A site built largely from the side chains of beta strands poses an awkward chemical problem: a binder must cover small aliphatic groups and glycines while accommodating the polar and charged residues among them. The site studied here, on a carboxypeptidase regulatory-like domain-containing protein from a Gemmatimonadota bacterium, combined such strands with loops bearing alanine, tryptophan, glutamate, arginine and histidine. The binder was an antibody Fv, comprising heavy-chain (HC) and light-chain (LC) variable domains.

The target sequence was: MSSCRLSGVVRDPSGSPVRSALVVLLPTGVGTVTGVGGEFALHLPPGRFRLQVQAAGYKWEESEELHLSRGAVVRQEIVLTPRHPAANLRPWRERLGPRASLR

The starting design was: VH: EVKLVESEGGLVQPGSSMKFSCTASGFTFSKYDMAWVRQVPGKGLEWVANINKDGSKTDYLDSLKSRFIISRDNAKNILYLQMSSLKSEDTATYYCARQSRPKRVDYWGQGTTLTVSS VL: DIVMTQSQKFMSTSVGDRVSVTCKASQNVYFYLAWYQQKPGQSPKALIYSALFRESGVPDRFTGSGSGTDFTLTINNVQSEDLAYFCQQLLRPPYTFGGGTKLEIK

Co-folded model of the target and the binder:
């Protein structure tokens, strides 16, 4: 049985990985969540589909239609734009808790 | 600011008809799917119907399909629910709801109450 | 129709506690699940979409997890204002809701 393999990474515009992003195949709804390096992998039958990618703090994205032939191995790089491009600002009220350094 | 304002509710007799409207502001209405959701006091939420952004596709709870009609006027930014042959079990607070992508209801109206007396 | 079950109708808790609200779907809904909060006398408010992500403005003490048929809303540091929570599947119409879980604050 010949399936297709789709893999890739999800990054922000600076090239930093976007972890815990949800990558969903449309129209089926099958999905996976990116790892610490922004990586994902899916096995799927040949056909046409789109990727929808979502992550906390980012604008969601949907790919153009991908057409995979039998046995295709395809790699995609997906760039998600932060919903607030200056989102590295942290509210002053968070200074007393754990601090996340953004790039 | 996104606002959804339902028309005034009412008290009606069984067998009556009623139409709710929901006026939308603060967003481009024609770019969003819309829904009606109802809630009997002290009970859970029940999805009633939804309509896609251009009005070409509607879906209904099967038990309501013959009596309820969802529609929209994108020029006036109004969502409608026409209800006929009303029964006491239709007594509920009705919410206008905006659906967004990724799929979910992201904004709810304040609700309007229909009471169908026995 | 896809039945959404919240087996815990009521949960007793205290301010500051961590609670888990569960939701089970009768069929695989993948990640098409949302969580809503409702305070007395108010309309529902969106909390979580796609099973995992907070709506804008929702405090990080709310966390969504799960996929497929089993979903959890975790609430850290419960506040006196946290009252009722509903899940909804959004895979296909009818977009059914769970029956709700009400927190009773001691």

Residues were numbered sequentially along each chain, without an antibody numbering scheme. All structures and binding effects were predicted by computation, and none was measured experimentally.

In the starting model, LC Y30, F31 and Y32 covered target L22 and the stretch from G29 to G31. LC F53 lay against target L22, Q54, A55 and A56, and LC S50 hydrogen-bonded to target Q54. HC R101 and P102 met target W60, with R101 also forming a salt bridge to target E62. Each mutant was compared with the baseline, the best design up to that point.

The first mutant changed S to G at LC position 50, and the modelled interface deteriorated sharply. Glycine lacks the hydroxyl with which serine could bond to target Q54, and it makes the backbone more flexible. Either effect may have mattered, but the mutant could not be placed reliably on the target. Serine was retained.

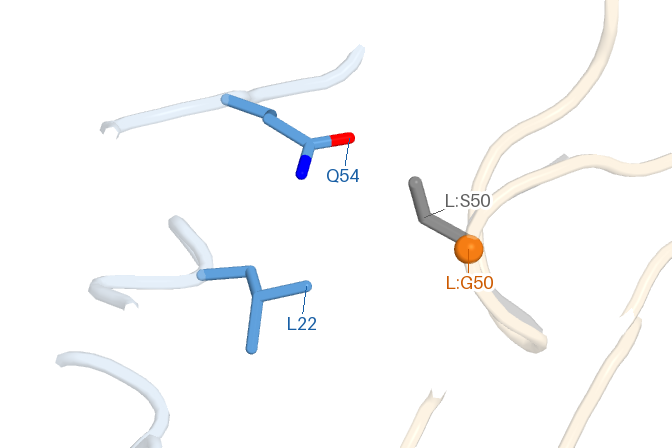
LC S to G at position 50 is overlaid on the earlier pose beside target L22 and Q54, with the old side chain gray, the new one orange and the target residues blue. These views use one predicted model apiece and draw its polar contacts as dashes; a bond that most other predictions lack is treated as absent in the text.

An edit of P to S at HC position 102 was expected to help and was carried forward. Proline had rested against target Q54 and W60, whereas serine only grazed W60. The binder moved, and HC R101 lost its backbone hydrogen bond to target W60. These losses did not explain the gain, although releasing proline's backbone constraint may have let the loop settle more favorably.

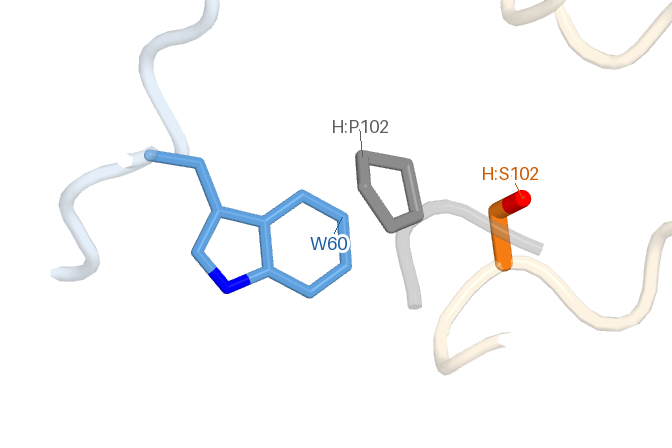
HC P to S at position 102 is shown near target W60, with the old binder overlaid on the new pose.

Changing L to I at LC position 52 was expected to hurt. Leucine had made only marginal contact with target V33, and the mutant had no dependable binding arrangement. Isoleucine branches closer to the backbone, which perhaps fitted poorly in this baseline, so leucine stayed.

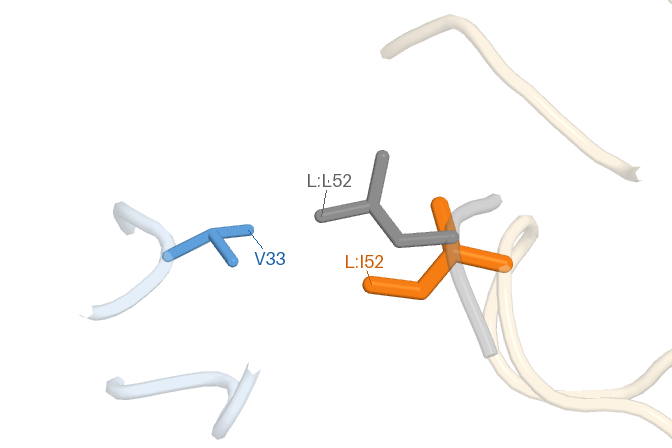
LC L to I at position 52 is shown beside target V33.

With S to E at LC position 56, the modelled interface improved, giving a new baseline. Serine had brushed target N88, while the longer glutamate reached the edges of target R83, H84 and R95. A carboxylate plausibly suited this basic neighborhood, even with such light contact. The binder also shifted, and LC F31 lost its packing against target V33.

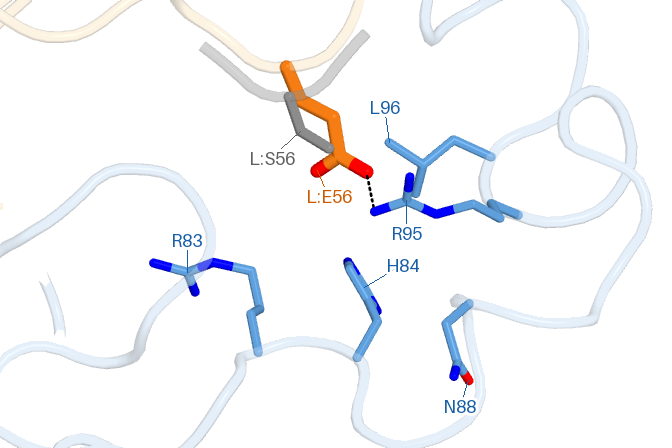
LC S to E at position 56 is shown among target R83, H84, N88, R95 and L96.

The edit F to Y at LC position 53 was expected to hurt badly and was discarded. Phenylalanine had fitted against target L22, Q54, A55 and A56, but no reliable complex emerged with tyrosine. The added hydroxyl may have crowded this mostly nonpolar patch or been buried without a hydrogen-bonding partner.

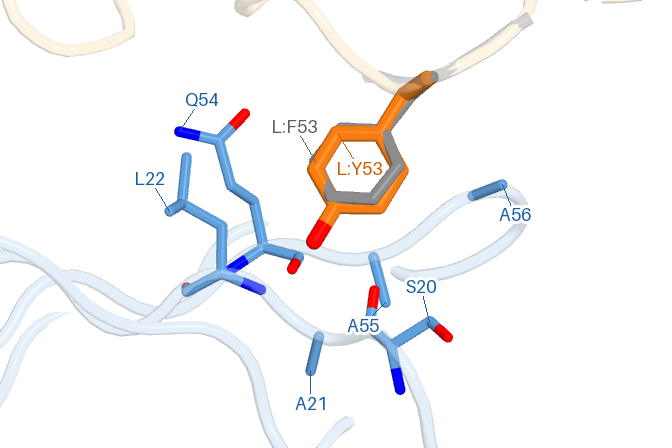
LC F to Y at position 53 is overlaid on the earlier pose near target L22, Q54, A55 and A56.

After Y to L at LC position 30, the modelled interface deteriorated severely. Tyrosine had lain across target G29 and V30, and the leucine mutant's placement was uncertain. Glycine leaves the backbone accessible to a flat ring, which a shorter, branched side chain probably could not replace. The baseline kept tyrosine.

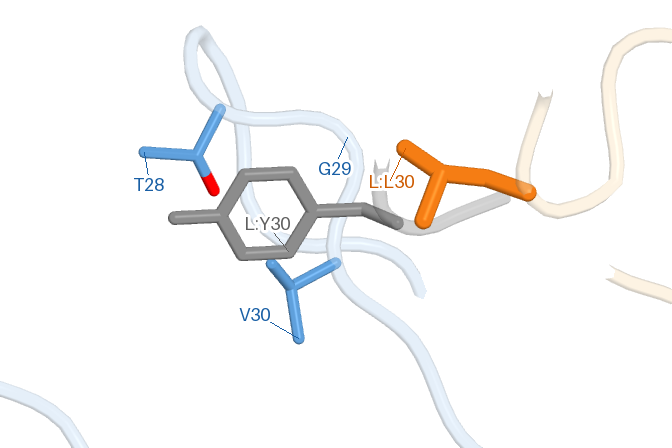
LC Y to L at position 30 is shown with target T28, G29 and V30.

The next mutant combined Y to Q at HC position 107 with F to I at LC position 53, and the modelled interface improved. Neither residue at HC position 107 touched the target consistently. LC I53 kept phenylalanine's packing against target A55 and A56 but gave up that against L22 and Q54, and the repositioned binder brought LC Y49 onto target W60. A compact hydrophobe may have suited the alanines, although this mutant alone could not apportion the credit. Both edits entered the baseline.

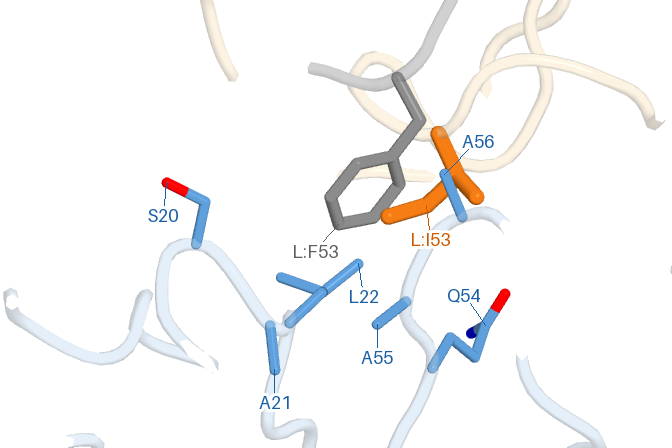
LC F to I at position 53 is shown near target L22, Q54, A55 and A56.

Reverting Q to Y at HC position 107 left the modelled interface essentially unchanged in quality. The position still had no persistent partner, although the binder shifted and LC P59 gained contact with target W92. Because LC I53 did about as well with either HC residue, it was the likely source of the preceding gain. Glutamine remained in the baseline.

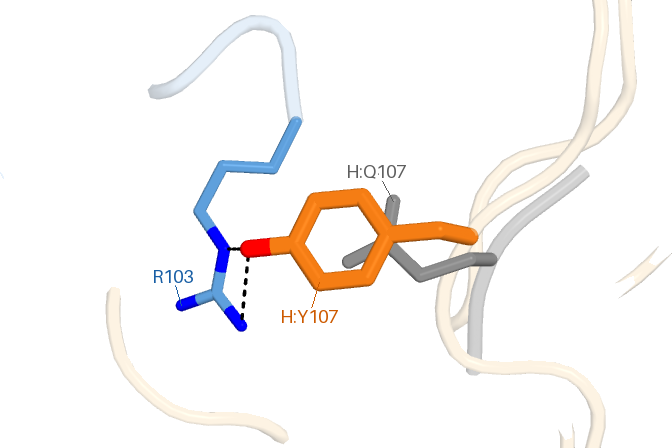
HC Q to Y at position 107 is shown with target R103.

Together, Y to R at LC position 30 and F to L at LC position 31 were expected to hurt greatly. The tyrosine had covered target G29 and V30, and the phenylalanine target L22 and G31. Without them the model found no convincing placement. Loss of aromatic cover over the glycine-rich stretch was a plausible cause, but the two effects could not be separated, and neither edit was kept.

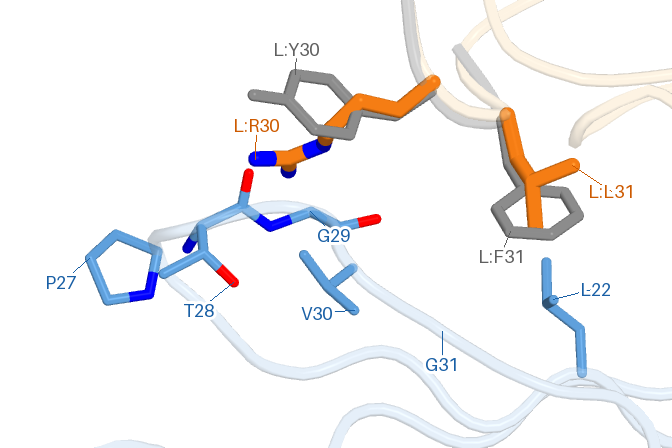
LC Y to R at position 30 and F to L at position 31 are overlaid on the earlier pose near target L22, G29, V30 and G31.

The modelled interface deteriorated with L to M at LC position 52, and the edit was dropped. Methionine packed against target L22 and V33, which leucine had only skimmed, so the contacts did not account for the result. The cost of ordering a flexible side chain may have outweighed the closer contact.

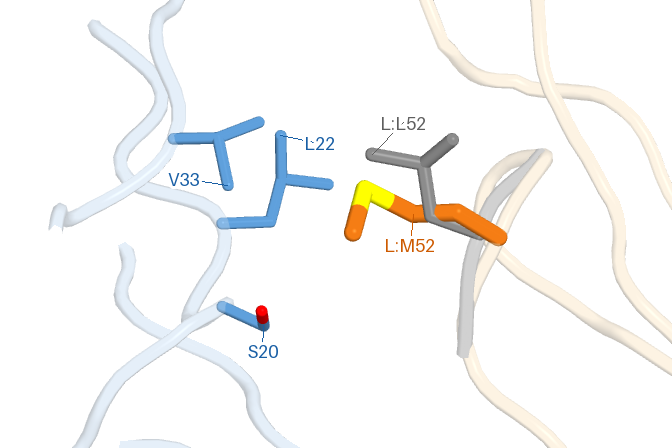
LC L to M at position 52 is shown beside target S20, L22 and V33.

An edit of Y to L at LC position 32 was expected to hurt substantially. In the baseline, tyrosine made only light contact with target V24, L26 and G29, yet the mutant could not be positioned with confidence. Such light contacts hardly explained so large a loss, and the ring may also have supported neighboring binder residues. Tyrosine was retained.

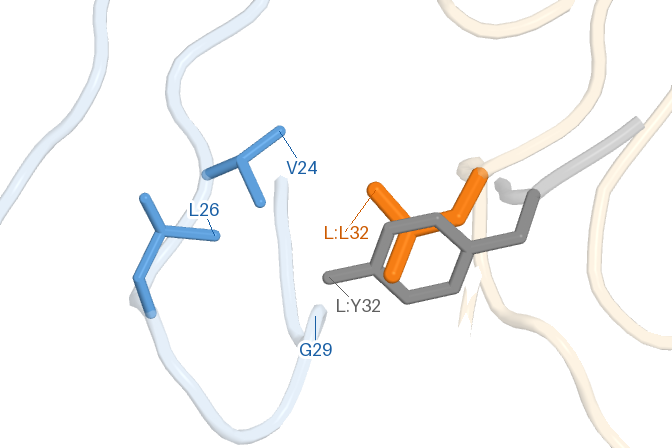
LC Y to L at position 32 is shown with target V24, L26 and G29.

When L to I at LC position 52 was tried again on the current baseline, the modelled interface improved, and the edit was adopted. Isoleucine sat against target L22 and V33, where leucine had made only glancing contact. Since the same edit had been expected to hurt, the binder had acquired LC E56, LC I53 and HC Q107 and had moved on the target. The smaller neighbor or the altered orientation may have made room for the branched side chain.

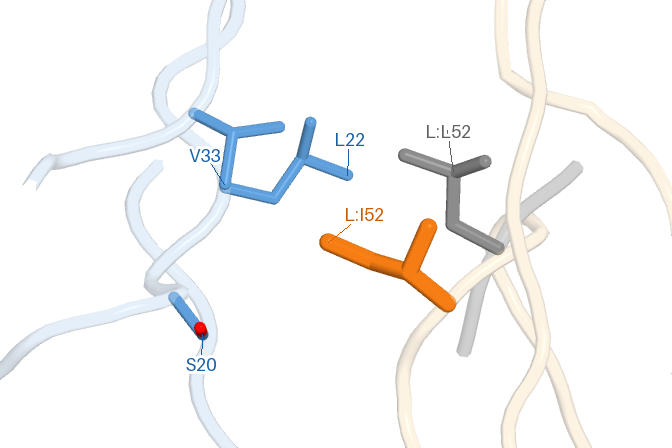
LC L to I at position 52 is shown among target S20, L22 and V33.

Pairing I to Y at LC position 52 with R to M at LC position 54 made the modelled interface deteriorate sharply. Isoleucine had engaged target L22 and V33, and arginine had brushed target A56, but the mutant gave no trustworthy complex. The larger ring, the lost charge or both could have been responsible. Both edits were discarded.

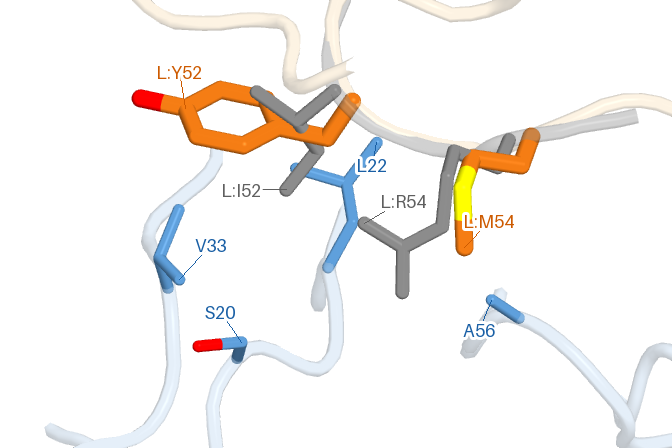
LC I to Y at position 52 and R to M at position 54 are overlaid on the earlier pose near target S20, L22, V33 and A56.

Changing Y to F at LC position 30 was expected to make little difference, and tyrosine stayed. Phenylalanine covered target G29 and V30 as tyrosine had. Set beside the leucine mutant at this position, the result suggested that the ring mattered and the hydroxyl was dispensable.

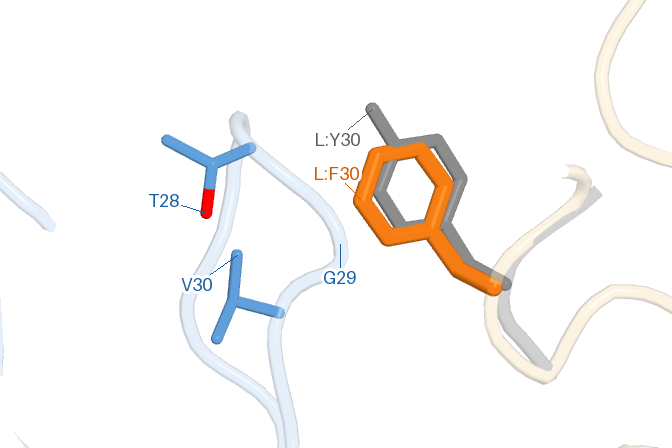
LC Y to F at position 30 is shown beside target T28, G29 and V30.

The edit R to H at HC position 104 was expected to help and joined the baseline. The binder shifted, but neither residue held a lasting contact with the target, so no direct interaction explained the gain. An indirect effect of loop shape or reduced positive charge was possible.

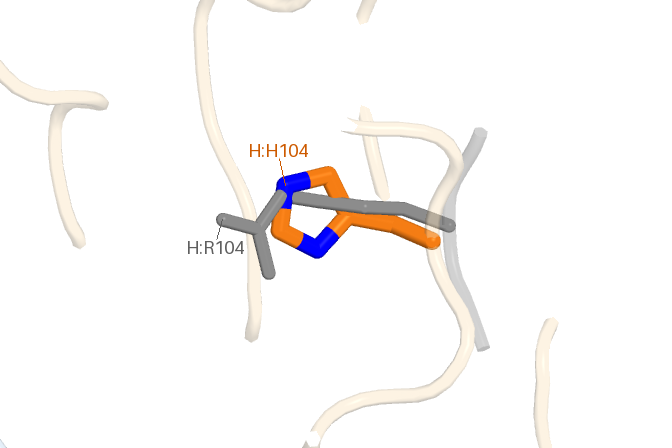
HC R to H at position 104 is shown with no target residue close enough to be drawn.

With I to Y at LC position 52 as the sole edit, the modelled interface deteriorated greatly. Tyrosine kept the contact with target V33 but lost target L22, and LC F31, which again lay against V33 in this baseline, lost that packing. The ring was probably too bulky for the shared patch, and it could have sufficed to spoil the earlier double mutant. Isoleucine was kept.

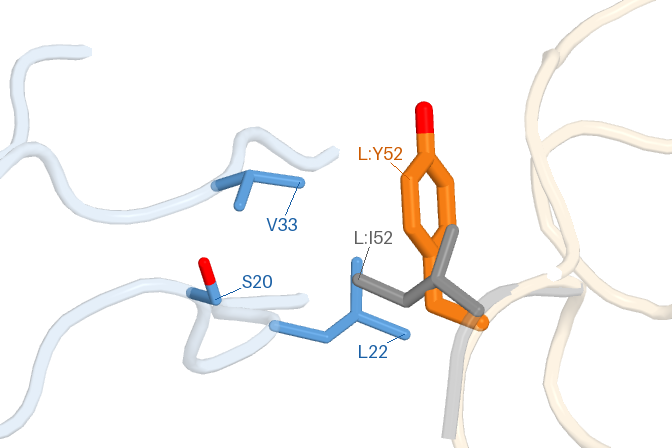
LC I to Y at position 52 is shown with target S20, L22 and V33.

An edit of I to T at LC position 52 was expected to hurt severely and was rejected. Threonine only grazed target L22 and V33, the binder moved, and LC F31 lost its packing against V33. Threonine shares isoleucine's branching but is smaller and polar, which suggested that nonpolar bulk was needed as well as shape.

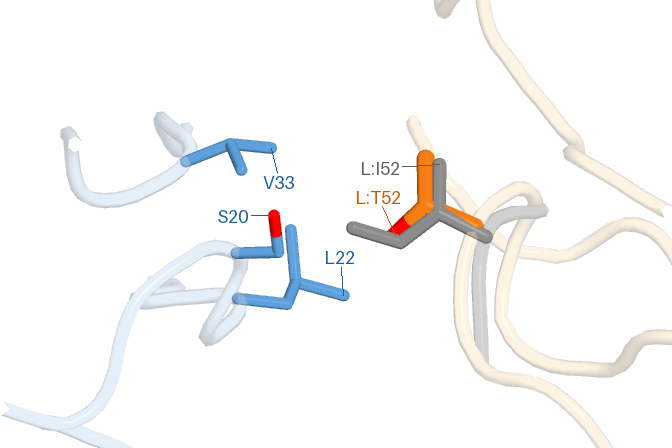
LC I to T at position 52 is shown near target S20, L22 and V33.

Changing Y to G at LC position 49 was expected neither to help nor to hurt appreciably. This framework tyrosine by then made only slight contact with target Q54, W60 and R83, and glycine made none that persisted. The ring appeared to contribute little, and the baseline was left as it was.

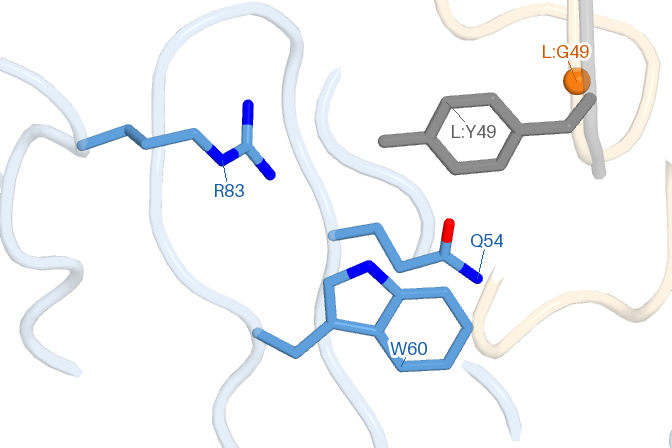
LC Y to G at position 49 is shown with target Q54, W60 and R83.

The best design overall carried P to S at position 102, R to H at position 104 and Y to Q at position 107 in the HC, with L to I at position 52, F to I at position 53 and S to E at position 56 in the LC. Its modelled interface improved greatly on that of the starting design and was predicted with confidence.

Its sequence was: VH: EVKLVESEGGLVQPGSSMKFSCTASGFTFSKYDMAWVRQVPGKGLEWVANINKDGSKTDYLDSLKSRFIISRDNAKNILYLQMSSLKSEDTATYYCARQSRSKHVDQWGQGTTLTVSS VL: DIVMTQSQKFMSTSVGDRVSVTCKASQNVYFYLAWYQQKPGQSPKALIYSAIIREEGVPDRFTGSGSGTDFTLTINNVQSEDLAYFCQQLLRPPYTFGGGTKLEIK

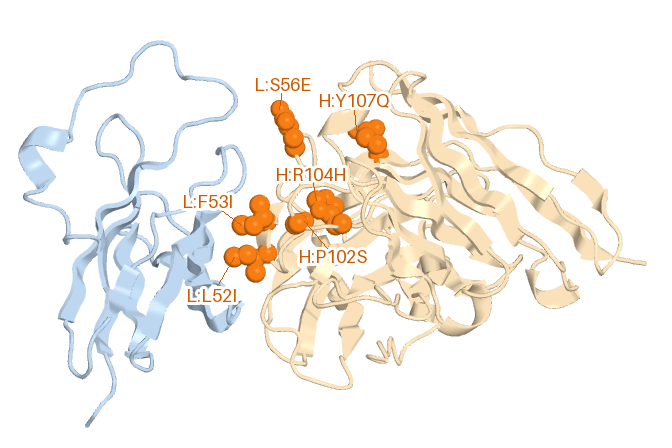
The whole final complex is shown with the target pale blue, the binder pale orange and the side chains that differ from the start as orange spheres.

Taken together, the predictions favored aromatic rings at LC positions 30, 31 and 32, covering target G29 to G31 and the adjacent L22 and V33. Either tyrosine or phenylalanine served at position 30, while position 31 was never changed alone. In the second LC binding loop, they favored serine at 50 to hydrogen-bond with target Q54, isoleucine at 53 against target Q54, A55 and A56, and glutamate at 56, which in the final model hydrogen-bonded to target H84. Isoleucine at LC position 52 suited target L22 and V33, but only once other edits were in place. In the HC, R101 paired with target E62 and joined S102 against target W60, while histidine was preferred at 104 without a steady contact.

The predictions disfavored leucine in place of the rings at LC positions 30 and 32, glycine at LC position 50, tyrosine at LC position 53, and methionine, tyrosine or threonine at LC position 52. The preferred binder offered flat rings to the target's glycine-rich stretch, compact hydrophobes to its aliphatic residues, and polar or charged partners to its glutamine, histidine and glutamate.